# Side-chain swaps in a nanobody against an RNase H-like domain

Target, from a reverse transcriptase RNase H-like domain-containing protein: MNKTCILRTDASNDGIGAVLMQEHDGKPYPVSYGSKKLTAAERNYSTVEKECLAIVWGVKKFELYQQGVPFVLQTDHHPLNYLNSAKFVNTCVMRWAMYLQNFNMRLEYIKGSQNVGADNMSRVV

Starting nanobody: QLQLVESGGGLVQAGGSMRLSCAASRNIDIYFMGWHRQAPGKQRELVAKIIREKTLYADSVKGRFTISRDNTKNTVYLQMNSLKVEDTAVYYCAANPLFSDEEYWGQGTQVTVSS

The site is helical. The target offers nonpolar surface at L53, V56, W57, M98 and Y99, alongside charged K60, E63 and R95 and polar N102. Numbering runs sequentially along each chain rather than by an antibody scheme.

All structures and binding outcomes here are computed, and none has been checked by experiment. Each trial swaps binder residues in the parent, the best design so far, and is compared with it.

## Trial 1: I51→T

What happens when threonine replaces isoleucine in CDR2?

Prediction: I51→T is strongly disfavored by the calculation. The parent's I51 rests against target M98 and Y99 and makes a backbone hydrogen bond to target N102. The variant cannot be placed reliably, perhaps because small, polar threonine covers that nonpolar patch poorly.

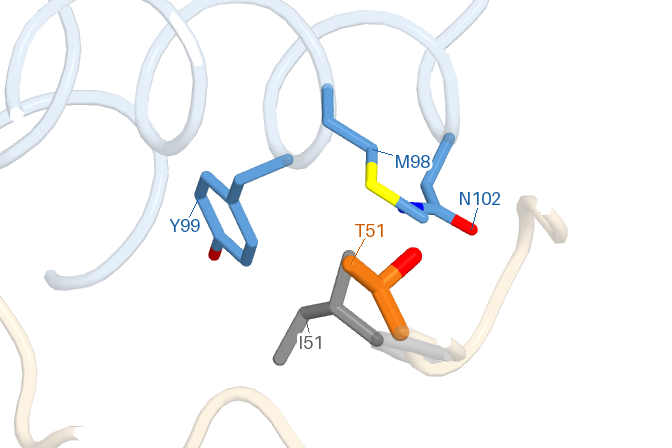
I51→T laid onto the parent's pose, with the old side chain gray, the new one orange and target M98, Y99 and N102 blue. Only one of the repeated predictions is pictured each time, with dashes for its possible hydrogen bonds; the text counts only contacts that most of the models share.

## Trial 2: K54→N

How does asparagine fare at this CDR2 position?

Prediction: K54→N is predicted to impair binding severely. Lysine lies along target M98, Q101 and N102, with a backbone hydrogen bond to the last. Asparagine may be too short to span that surface, though the variant's placement is uncertain.

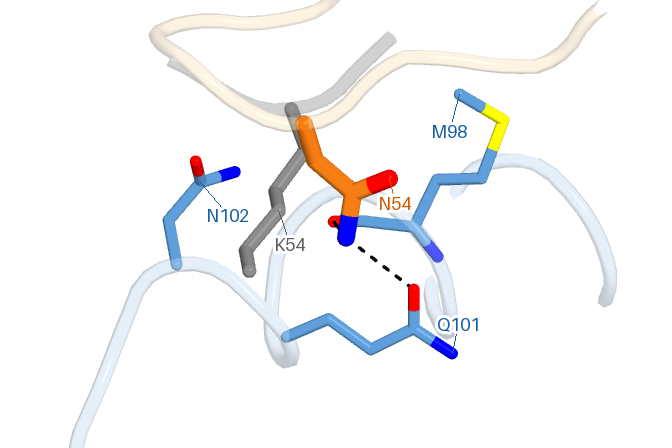
K54→N with target M98, Q101 and N102.

## Trial 3: I51→L

What follows from exchanging isoleucine for its isomer?

Prediction: I51→L is computed to be highly unfavorable. No dependable arrangement replaces the parent's packing against target M98 and Y99. Leucine is similarly nonpolar but branches differently, which suggests a problem of fit in this particular parent.

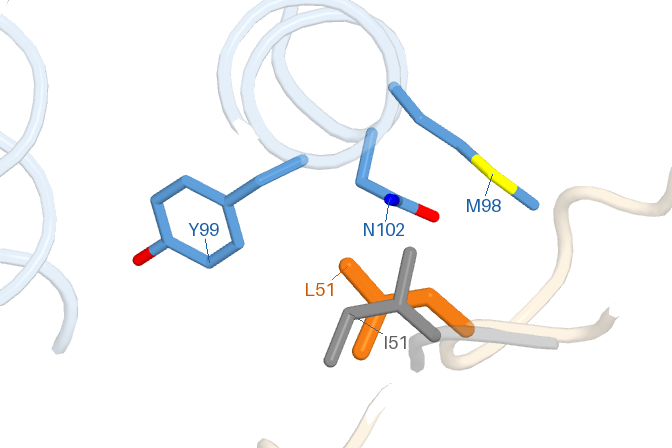
I51→L beside target M98, Y99 and N102.

## Trial 4: F99→V/D101→L

What do two aliphatic replacements do in CDR3?

Prediction: F99→V/D101→L is disfavored by the calculation. Binder F99 contacts target L53, V56, W57 and K60, while binder D101 forms a salt bridge with target R95. The variant lacks both ring and charge and has no trustworthy pose. Either loss could matter.

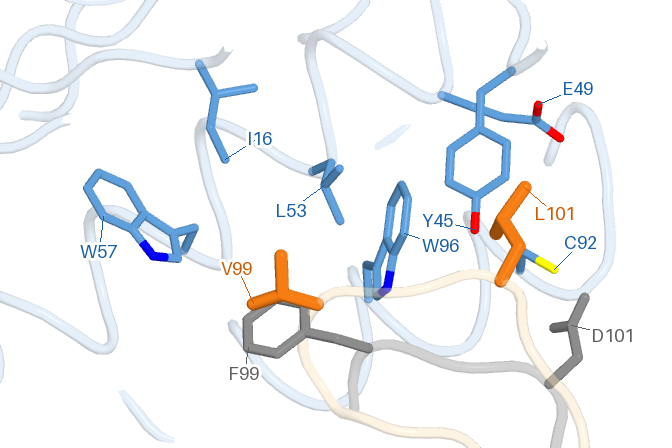
F99→V/D101→L with target residues including Y45, L53, W57 and W96.

## Trial 5: I50→W

How does a large aromatic side chain fare in CDR2?

Prediction: I50→W is expected to impair binding greatly. Isoleucine only grazes target M98, so lost contact explains little. Tryptophan's bulk might disturb the nanobody's own packing, but the modelled complex is too uncertain to tell.

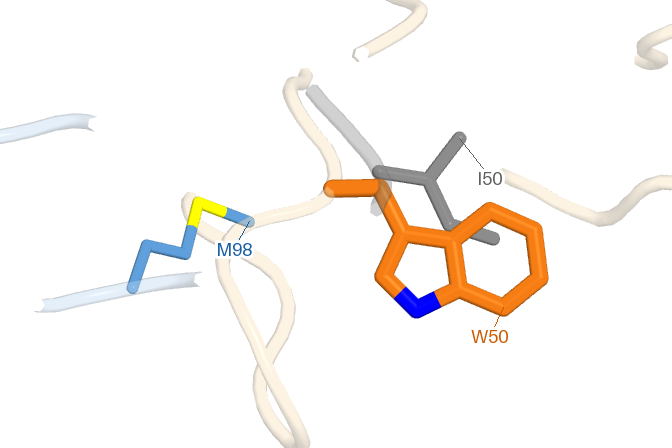
I50→W overlaid on the parent's pose near target M98.

## Trial 6: K54→L

What if leucine takes the place of lysine?

Prediction: K54→L is computed to be very unfavorable. The variant finds no convincing position on the target. Since polar and nonpolar replacements both fare badly, lysine's reach across target M98, Q101 and N102, or its charge, probably matters.

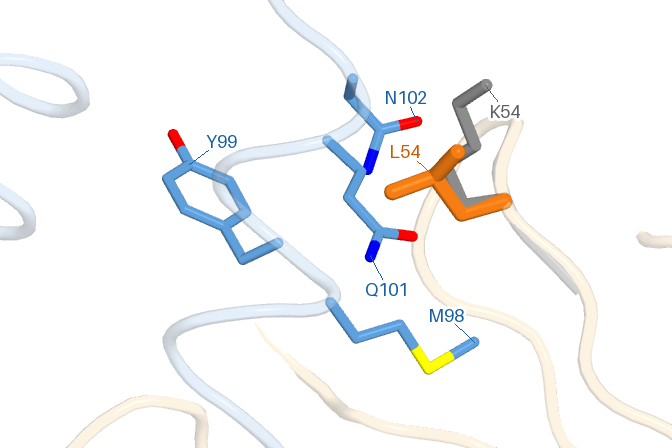
K54→L laid onto the parent's pose, with target M98, Y99, Q101 and N102.

## Trial 7: I50→P

What is the effect of proline in CDR2?

Prediction: The calculation heavily disfavors I50→P. The parent's contact with target M98 is marginal here, and the variant's pose is unresolved. Proline restricts the backbone and removes an amide hydrogen, so it may, like tryptophan, distort the loop. The starting design remains the parent.

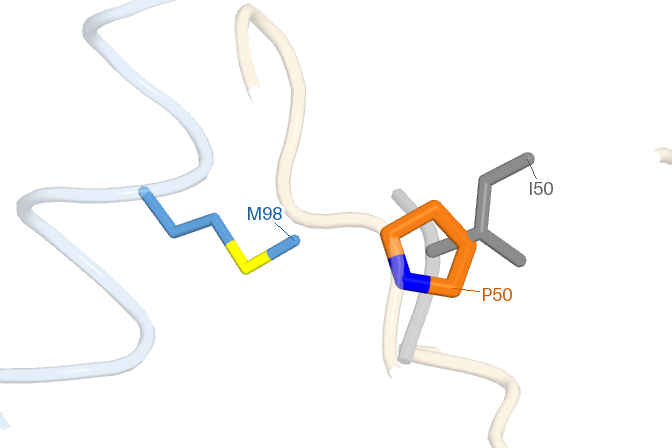
I50→P superimposed on the parent's pose beside target M98.

## Trial 8: T55→K

What does a positive charge do at this CDR2 position?

Prediction: T55→K is predicted to improve binding and is carried forward. Threonine and lysine both merely brush target M98, so the direct contacts do not explain the gain.

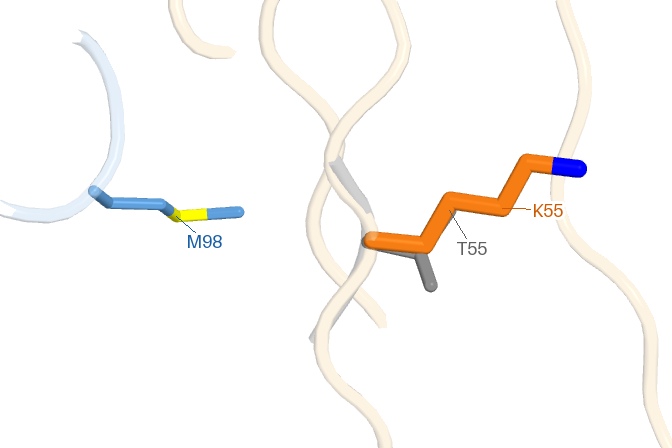
T55→K near target M98.

## Trial 9: I51→L/L98→V

How do conservative swaps in CDR2 and CDR3 fare together?

Prediction: I51→L/L98→V is strongly disfavored by the calculation. In the parent, I51 meets target M98 and Y99, while L98 meets target V56 and Y99 and makes a backbone hydrogen bond to target W96. The variant has no reliable pose. I51→L alone was costly in the starting design, so valine's share is unknown.

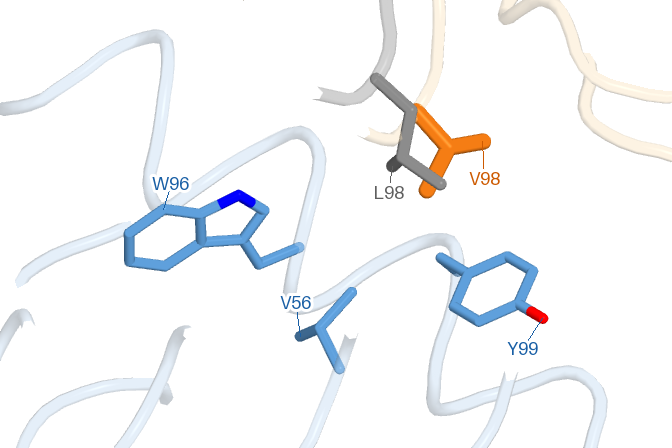
L98→V with target V56, W96 and Y99.

## Trial 10: E53→R

What comes of reversing a charge in CDR2?

Prediction: E53→R is favored by the calculation and joins T55→K in the parent. Both residues make a backbone hydrogen bond to target N102, so that bond does not explain the difference. A more positive loop may suit the region around acidic target E63, although no new salt bridge appears.

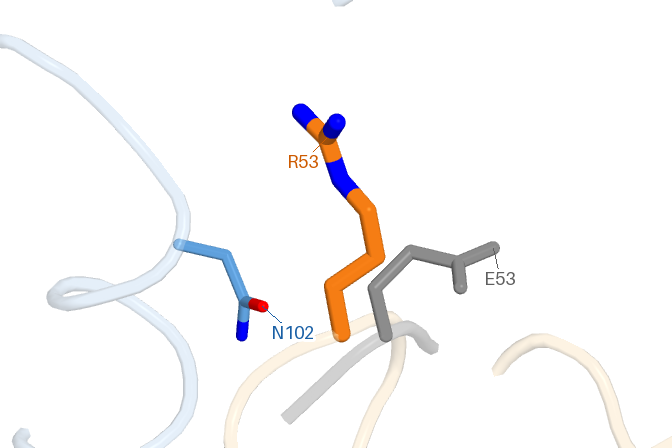
E53→R beside target N102.

## Trial 11: N96→Q

Does the length of this CDR3 amide matter?

Prediction: N96→Q is computed to be about neutral, and the parent is kept. Either amide lies against target R95, suggesting room for an extra methylene but little to gain from it.

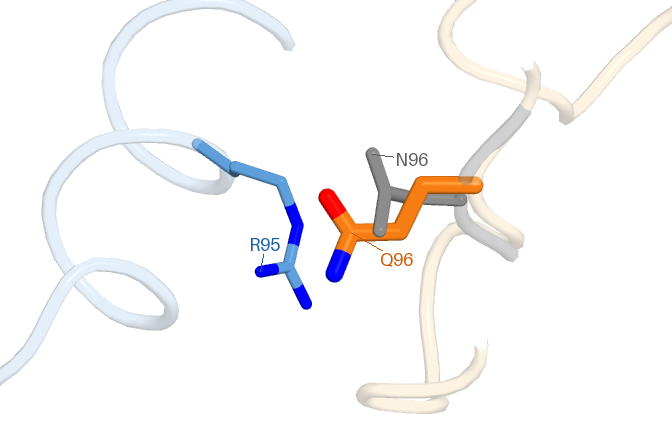
N96→Q with target R95.

## Trial 12: R52→K

How does lysine compare with arginine in CDR2?

Prediction: R52→K leaves predicted binding essentially unchanged and is not adopted. Arginine forms a salt bridge with target E63 and touches target N102, but sits near the like charge of target K60. Lysine keeps the first two contacts, avoids that repulsion and also meets target Y99. The shared salt bridge may be what counts.

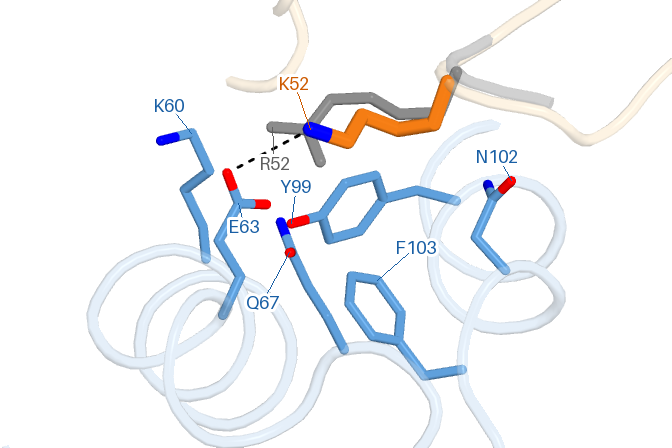
R52→K among target residues including K60, E63, Y99 and N102.

## Trial 13: L56→M

What does a more flexible nonpolar side chain do in CDR2?

Prediction: L56→M is neither favored nor disfavored by the calculation, so leucine stays. Both residues sit against target M98 and, being close in size, probably cover it similarly.

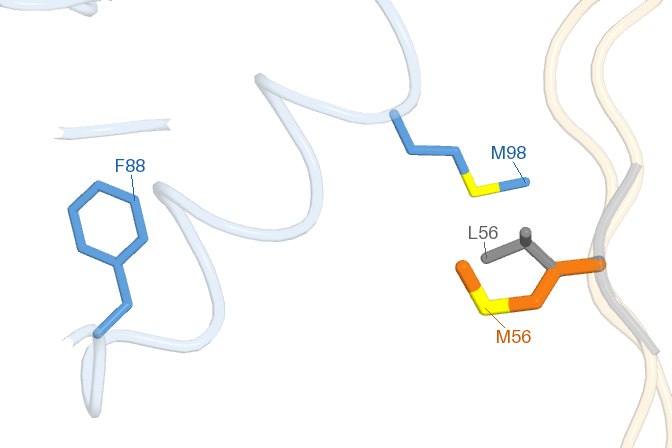
L56→M with target F88 and M98.

## Trial 14: F99→V

How does this CDR3 swap behave alone?

Prediction: F99→V is predicted to impair binding sharply and is dropped. Phenylalanine spans target L53, V56, W57 and K60, whereas the variant cannot be positioned with confidence. Valine is probably too small for this surface, which also fits the unfavorable result for F99→V/D101→L.

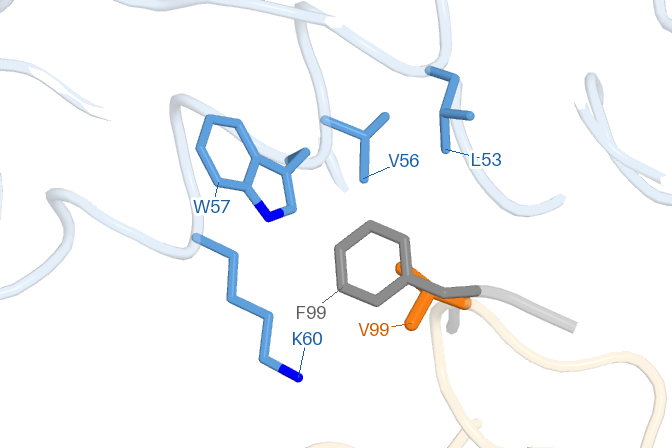
F99→V with target L53, V56, W57 and K60.

## Trial 15: I30→N

What happens when this CDR1 residue becomes polar?

Prediction: I30→N makes little computed difference, and the parent stands. Asparagine leans on target K60 as isoleucine does, so this contact does not seem to require a nonpolar side chain.

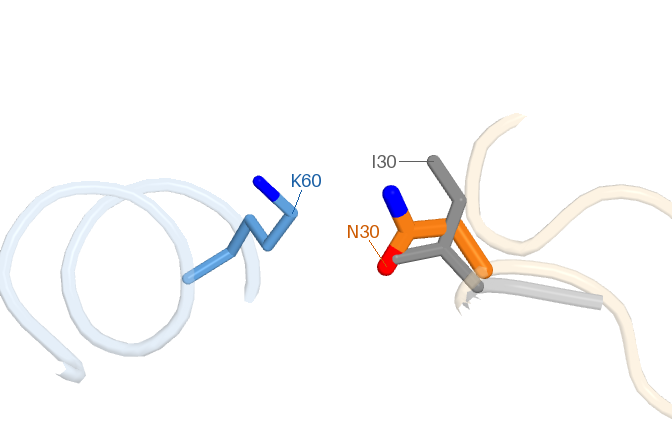
I30→N beside target K60.

## Trial 16: I30→D/F32→E

What do two acidic residues do in CDR1?

Prediction: I30→D/F32→E is computed to be favorable, and both swaps enter the parent. Binder D30 keeps the contact with target K60 and adds a salt bridge to it. The parent's F32 touches target R95, M98 and Y99, while E32 touches only R95. In CDR3, binder P97 gains a backbone hydrogen bond to target R95. Negative charge plausibly complements these basic target residues, but neither swap can be credited alone.

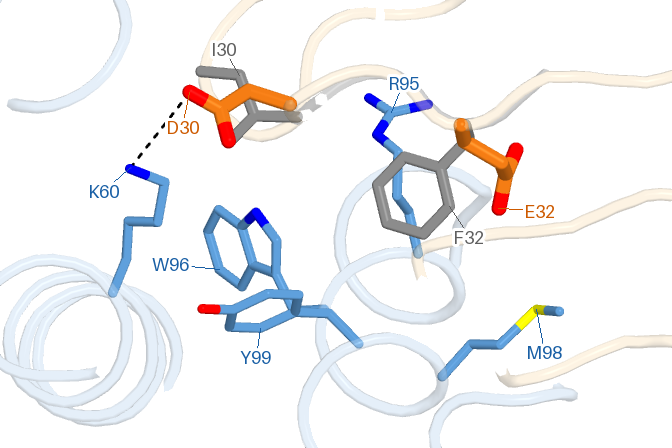
I30→D/F32→E with target K60, R95, W96, M98 and Y99.

## Trial 17: I51→L

How does leucine at binder position 51 fare in the current parent?

Prediction: I51→L has about no effect on predicted binding, so isoleucine is retained. Leucine reproduces the packing against target M98 and Y99 and the backbone hydrogen bond to target N102. The same swap was highly unfavorable in the starting design, so the accumulated swaps may have made the interface more tolerant.

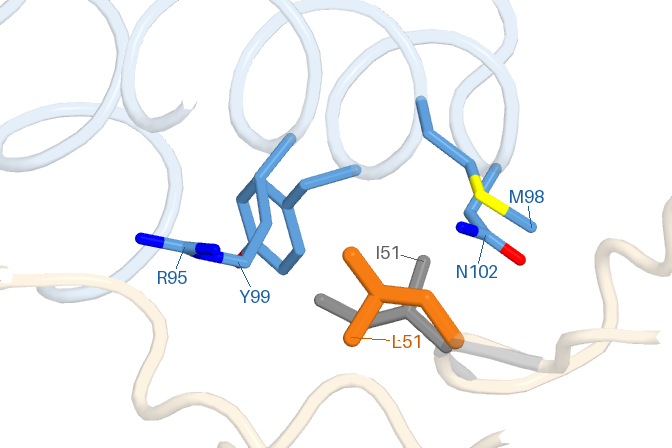
I51→L with target R95, M98, Y99 and N102.

## The design with I30→D/F32→E/E53→R/T55→K

Best design overall: QLQLVESGGGLVQAGGSMRLSCAASRNIDDYEMGWHRQAPGKQRELVAKIIRRKKLYADSVKGRFTISRDNTKNTVYLQMNSLKVEDTAVYYCAANPLFSDEEYWGQGTQVTVSS

The calculation strongly favors it over the starting nanobody, with moderate confidence in the modelled interface.

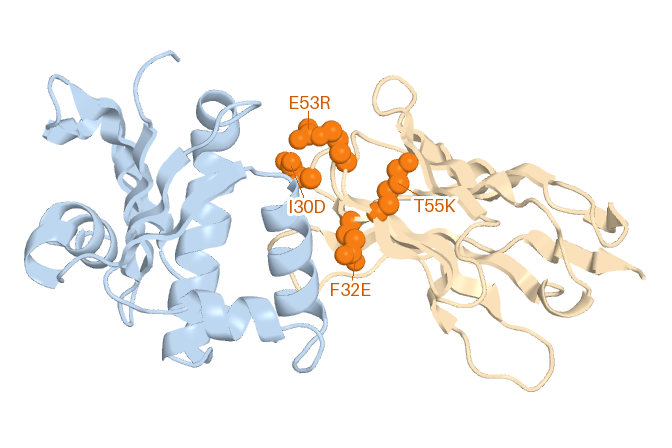
The whole final complex, with the target pale blue, the binder pale orange and side chains that differ from the start as orange spheres.

## What this target wants from a binder

The predictions favor nonpolar cover on two neighboring patches. In CDR3, aromatic F99 spans target L53, V56, W57 and K60, with binder L98 against target V56 and Y99. In CDR2, I51 covers target M98 and Y99, and leucine substitutes only in some backgrounds. Binder position 56 accepts leucine or methionine.

Around this core, they favor an acidic CDR1 and a basic CDR2. Binder D30 and E32, tested as a pair, face target K60 and R95. Arginine or lysine at binder position 52 pairs with target E63, and binder K54 lies along target M98 and Q101. Binder R53 and K55 are also preferred, for less evident reasons. Backbone hydrogen bonds tie CDR2 to target N102 and CDR3 to target R95 and W96, so loop shape probably matters too.

The predictions argue against shrinking binder F99 to valine, putting threonine at 51, replacing K54 with asparagine or leucine, and placing tryptophan or proline at 50, even though that position hardly meets the target.